# Shaping a nanobody against a HigB toxin

Target, a type II toxin-antitoxin system HigB family toxin from Cyanophyceae: MELIGQYQLRKDAAKYGDTHRTIEAWMRVVEEAEWSNITQVRKTYPSADYVKGRTVFNIKGNSYRLITVIDYSLQIIVYETFLTHAEYDKYQF

Starting nanobody: QVQLVETGGGSVQAGDSLTLSCAASERNSNTFELGWYRQVPGKEREPVAALYPRYGYINYADSVEGRFTISRDNAKNTMYLRMSSLKPEDTAVYYCAARILLRPRVFRWYWGQGTQVTVSS

Folding the sequences together gives this model.
Amino acid sequence: MELIGQYQLRKDAAKYGDTHRTIEAWMRVVEEAEWSNITQVRKTYPSADYVKGRTVFNIKGNSYRLITVIDYSLQIIVYETFLTHAEYDKYQF
Amino acid sequence: QVQLVETGGGSVQAGDSLTLSCAASERNSNTFELGWYRQVPGKEREPVAALYPRYGYINYADSVEGRFTISRDNAKNTMYLRMSSLKPEDTAVYYCAARILLRPRVFRWYWGQGTQVTVSS
Repeated sequence: MELIGQYQLRKDAAKYGDTHRTIEAWMRVVEEAEWSNITQVRKTYPSADYVKGRTVFNIKGNSYRLITVIDYSLQIIVYETFLTHAEYDKYQF
Repeated sequence: QVQLVETGGGSVQAGDSLTLSCAASERNSNTFELGWYRQVPGKEREPVAALYPRYGYINYADSVEGRFTISRDNAKNTMYLRMSSLKPEDTAVYYCAARILLRPRVFRWYWGQGTQVTVSS
């Protein structure tokens, strides 16, 4: 799929010293993926969640949440925001 | 049909700055991507910087991050690439590009003619 927002994702995740390798791996998986629905996303990322039009990935176990929007027909995934677990608990969709 | 015209290319020394401009013939509300690409002879055209108007995102190639800045003046239908700390490796023909969403699942690319940037050591 085409990933949009890579630059901003790298900047946001870089605020946390333990994320670089995991985020680069996630970006590679997404760029090679041809997901058609949330079920296929969950085959790759079983803990991925769909909430109010967003697809949420867990990063570093439950330490971080990576919020995206996926357009399956365009094969595009858009980065929205990168949150700690605590920030996610307060996040308004 | 969107026409794109680049200006501002030229020859500079390493460490200098240069700003490229890309004027669009018309505004298109279905613009998905505006960007700068570059091509070195014998290599494929590569992305330099991209702006996604709907999402408000900007991407940079790793090789130019922190040195180049893409921006847009909507009133003038003009996109800019401010290049600072130029290196000989930045020598290329620079193209502006627009990717327009014509209808669901269908994109069309529009390209400028290119402008040469040459950086001497």

The site centers on the target's strand residues Ile4, Ile76 and Val78, which are covered by the binder's Phe32 (CDR1) and Tyr52, Tyr55 and Tyr57 (CDR2). Nearby, a target helix begins at Gln6, and the target's Glu2 offers a negative charge.

Numbering runs sequentially along each chain, without an antibody scheme. Each design modifies the incumbent, the best so far. All structures and binding effects are computed, not measured, and may be mistaken.

## 1. Y55T and Y57F

How do Y55T and Y57F affect affinity? Predicted affinity drops sharply.

The binder's Tyr55 lies against the target's Ile4 and Val78, while Tyr57 touches both and hydrogen-bonds to the backbone of target Tyr79 and Glu80. The variant has no reliable pose. Losing either the ring at 55 or the hydroxyl at 57 could be responsible.

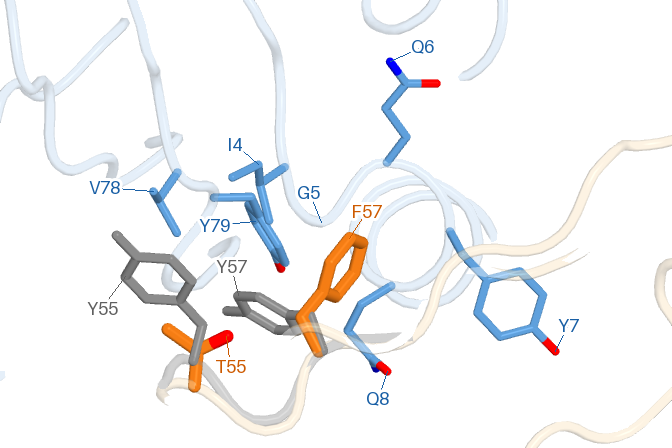
Y55T and Y57F, overlaid on the earlier pose near target Ile4, Val78 and Tyr79, with old side chains gray, new ones orange and target residues blue. Only one of the repeated predictions is pictured each time, with dashes for its possible hydrogen bonds; the text follows the consensus of the predictions, so the two can differ.

## 2. N59R

Which binds more strongly, N59R or the incumbent? The incumbent is predicted to.

Asn59, in CDR2, hydrogen-bonds to the backbone of target Gln6. With arginine, the binder's placement becomes uncertain. A long, positive side chain probably suits this helix start poorly.

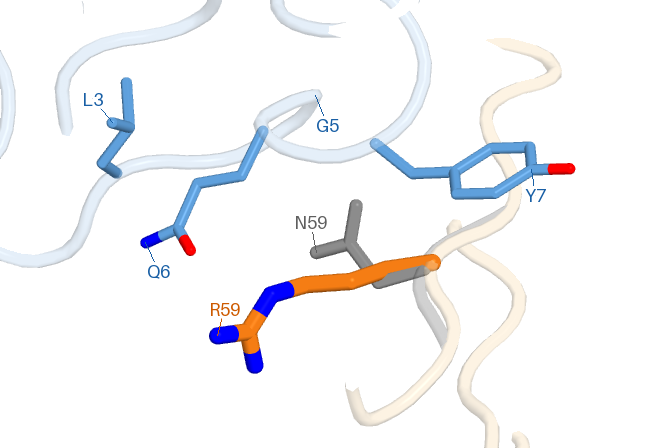
N59R, overlaid on the earlier pose near target Gln6 and Tyr7.

## 3. N59L and R99L

What happens when N59L and R99L are introduced? Computed affinity falls.

Leucine can reproduce neither Asn59's hydrogen bond nor the salt bridge from Arg99, in CDR3, to target Glu2. No dependable pose emerges, and either loss might matter.

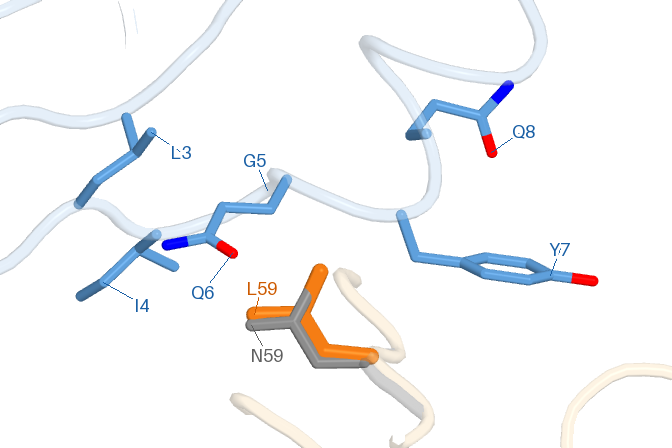
N59L, overlaid on the earlier pose near target Gly5, Gln6 and Tyr7.

## 4. Y52R and F107K

True or false: with Y52R and F107K, the binder falls behind the incumbent. True; it is predicted to bind far less well.

Tyr52 rests on target Ile4, and CDR3's Phe107 grazes target Leu74. Both substitutions put charge beside hydrophobic residues, which may explain why the pose is unresolved.

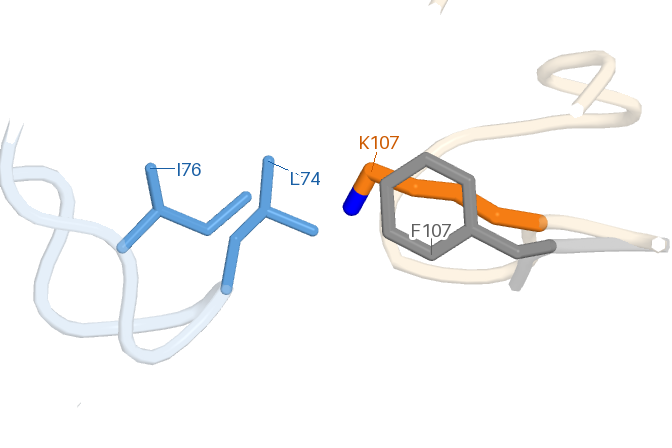
F107K, overlaid on the earlier pose near target Leu74 and Ile76.

## 5. Y52R and Y55R

What is the effect of Y52R with Y55R? Expected affinity decreases greatly.

Two rings covering target Ile4, one also reaching Val78, become charged chains, and no convincing pose remains. Burying charge on this nonpolar patch is probably costly.

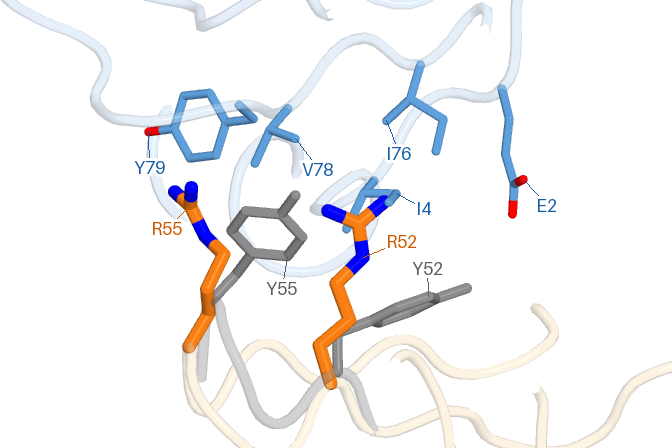
Y52R and Y55R, overlaid on the earlier pose near target Ile4, Ile76 and Val78.

## 6. N59T

How does N59T rank against the incumbent? The incumbent is modelled as stronger.

Threonine is polar, yet the binder cannot be placed with confidence. Its shorter, branched side chain may miss the target's Gln6 backbone, which asparagine reaches.

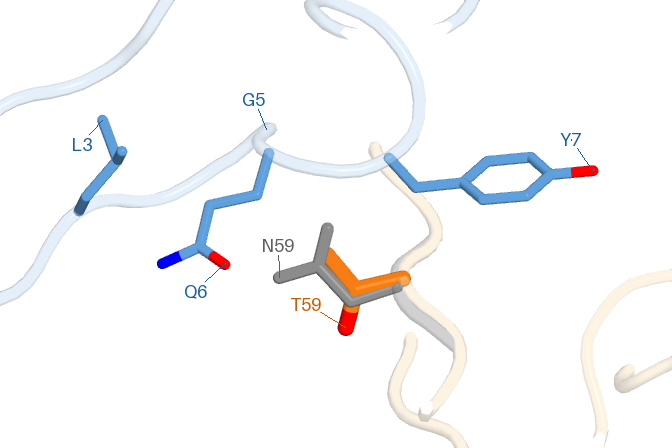
N59T, overlaid on the earlier pose near target Gly5 and Gln6.

## 7. Y52A

What happens to affinity with Y52A? It falls in the prediction.

Alanine removes the ring resting on target Ile4, and the pose becomes doubtful. This lone substitution suggests that covering Ile4 matters.

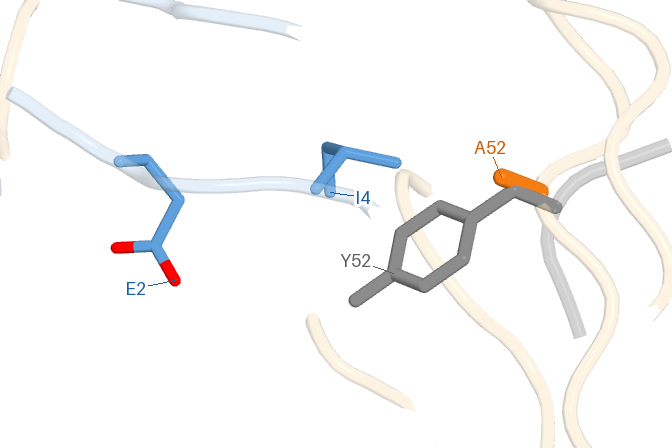
Y52A beside target Glu2 and Ile4.

## 8. Y52H and N59D

True or false: Y52H with N59D weakens binding. False; predicted binding improves, and this design becomes the incumbent.

His52 still touches target Ile4. Asp59 lies against target Tyr7, in place of asparagine's bond to Gln6. Elsewhere, the binder's Glu65 gains a salt bridge to target Lys11, and its Glu33 no longer sits close to the like-charged target Glu2. This comparison cannot separate the two substitutions.

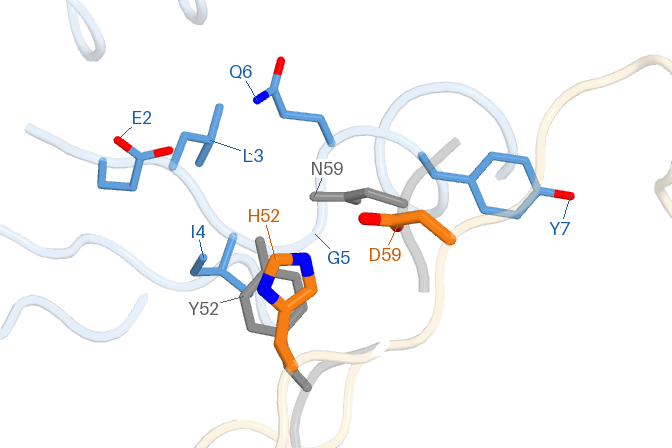
Y52H and N59D near target Ile4, Gln6 and Tyr7.

## 9. D59S and L101R

How do D59S and L101R affect affinity? Computed affinity drops steeply.

Serine removes the carboxylate beside target Tyr7. Arginine brings charge to CDR3, where Leu101 brushes the target's hydrophobic Leu74 and Ile76. Either could account for the lack of a trustworthy pose.

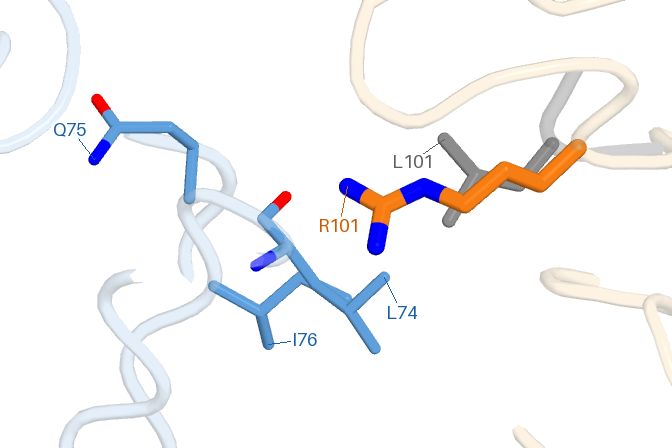
L101R, overlaid on the earlier pose near target Leu74 and Ile76.

## 10. Y55H and R99K

Which is stronger, the incumbent or the design with Y55H and R99K? The prediction favors the incumbent.

Lys99 preserves the salt bridge to target Glu2. His55 keeps target Ile4 and Val78 but loses Ile76, which tyrosine reaches in the incumbent. The smaller ring is a plausible cause, though it is not tested alone.

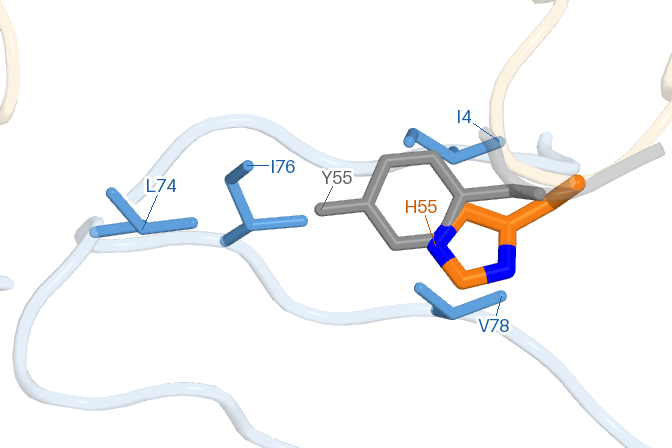
Y55H near target Ile4, Ile76 and Val78.

## 11. H52Y

What happens when H52Y is introduced? Predicted affinity rises, giving a new incumbent.

Both rings touch target Ile4, so the contacts alone do not explain this; tyrosine may cover it more fully. The binder now differs from the start only by N59D, which points to aspartate as the source of design 8's gain.

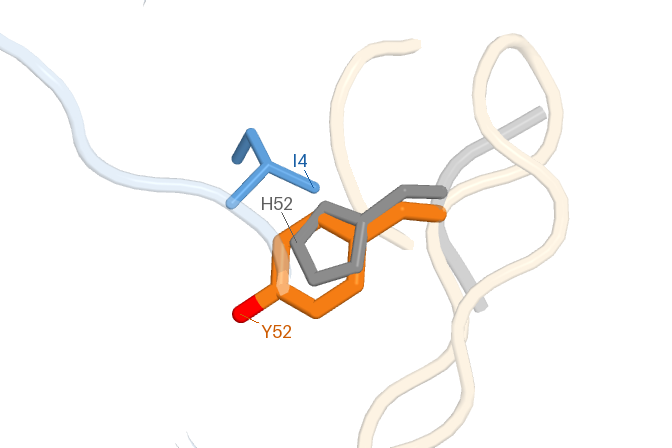
H52Y beside target Ile4.

## 12. L101W and P104L

True or false: with L101W and P104L, the binder no longer matches the incumbent's affinity. False; it is predicted to bind far better, and both substitutions carry forward.

Trp101 sits firmly on target Leu74 and Ile76, which leucine only skimmed. Leu104 contacts target Leu74 and Gln75, whereas proline met Ser73 and Leu74. The binder's Arg54 also reaches Leu74, although its Tyr57 loses some contacts. Fuller burial of this hydrophobic patch probably helps, with the credit belonging to the pair.

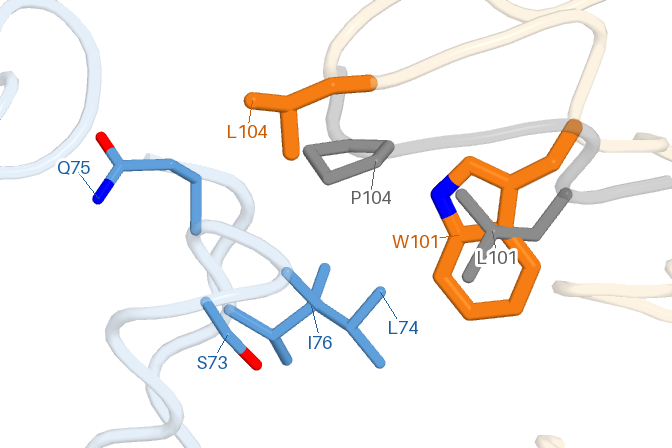
L101W and P104L near target Leu74, Gln75 and Ile76.

## 13. D59N

What effect does D59N have? Modelled affinity decreases sharply.

In the incumbent, Asp59 hydrogen-bonds to the backbone of target Gln6, Tyr7 and Gln8. Asparagine is nearly the same size but neutral, and yields no secure pose. A helix's first turn exposes backbone NH groups and carries partial positive charge, so aspartate probably caps it better.

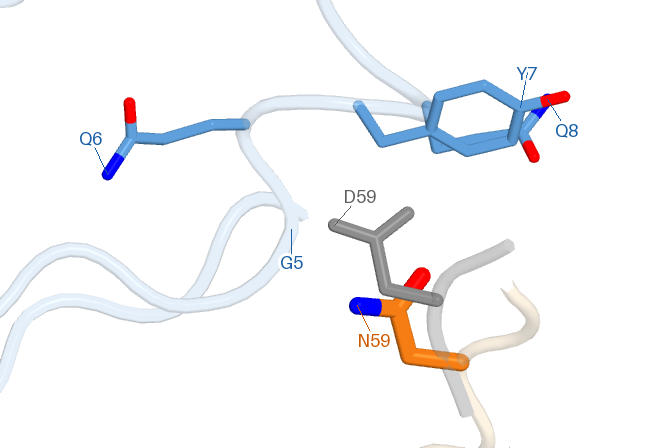
D59N beside target Gln6, Tyr7 and Gln8.

## 14. Y52W and Y55K

How does the design with Y52W and Y55K rank? The incumbent is predicted to be far stronger.

Tryptophan may crowd the space Tyr52 fills over target Ile4, while lysine replaces the ring spanning target Ile4, Ile76 and Val78. With no credible pose, the cause stays open.

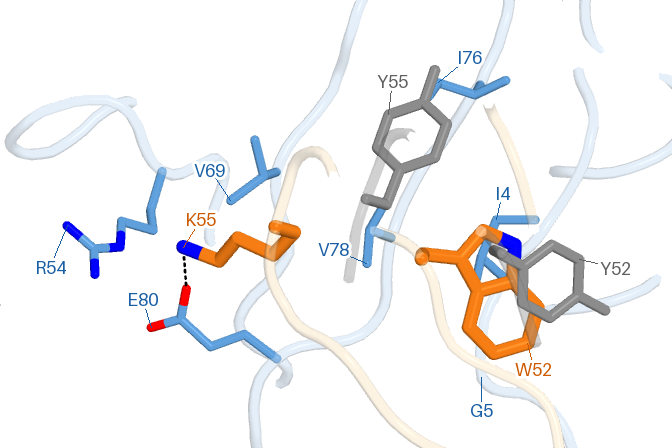
Y52W and Y55K near target Ile4, Ile76 and Val78.

## 15. L104A

What happens to affinity with L104A? Its computed value falls a long way.

Alanine loses target Gln75 and only grazes Leu74. The binder's Arg54 also leaves Leu74, and its Glu33 again approaches target Glu2. Leucine's bulk appears to support the wider interface.

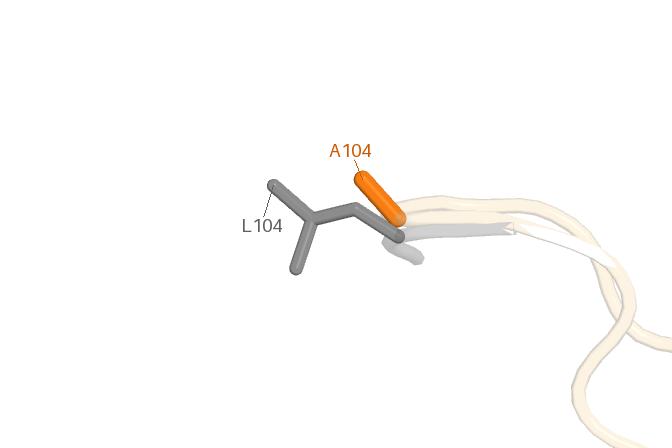
L104A, with the old binder overlaid on the new pose and no target residue near enough to draw.

## 16. Y55K and F107L

True or false: Y55K with F107L binds less well than the incumbent. True; predicted binding is much weaker.

Lys55 gives up target Ile4 and Ile76 and makes only glancing contact with Val78 and Glu80. Phe107 leans on target Glu2, but Leu107 finds no steady partner. The pose shifts, plausibly because two aromatic supports disappear together.

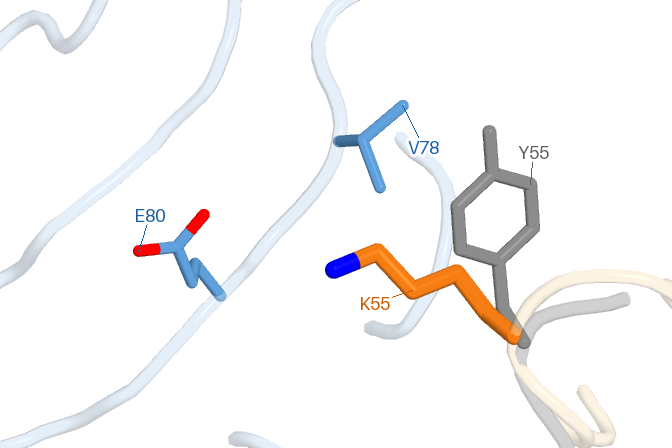
Y55K near target Val78 and Glu80, with the old binder overlaid on the new pose.

## What the target asks of a binder

Design 12 is the best overall. Carrying N59D, L101W and P104L, it has a confidently modelled interface and is predicted to bind far better than the start.

Its sequence: QVQLVETGGGSVQAGDSLTLSCAASERNSNTFELGWYRQVPGKEREPVAALYPRYGYIDYADSVEGRFTISRDNAKNTMYLRMSSLKPEDTAVYYCAARIWLRLRVFRWYWGQGTQVTVSS

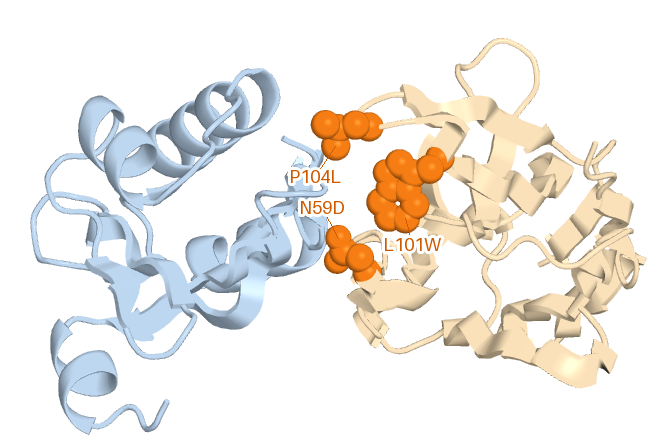
The final complex, with the target pale blue, the binder pale orange and the side chains that differ from the start as orange spheres.

The predictions favor aromatic cover over the target's Ile4, Ile76 and Val78, supplied by the binder's Phe32, Tyr52, Tyr55 and Tyr57. They favor aspartate at binder position 59 to cap the target helix, and bulky hydrophobic side chains, Trp101 and Leu104, around target Leu74. Salt bridges complete the modelled interface, joining the binder's Arg99, Glu65 and Arg105 to the target's Glu2, Lys11 and Glu34, respectively, though none is tested alone.

The predictions disfavor shrinking residue 52 or 104 and giving up the negative charge at 59. They also argue against positive charge at 52, 55 or 101, over the hydrophobic patches, although that evidence comes only from paired substitutions.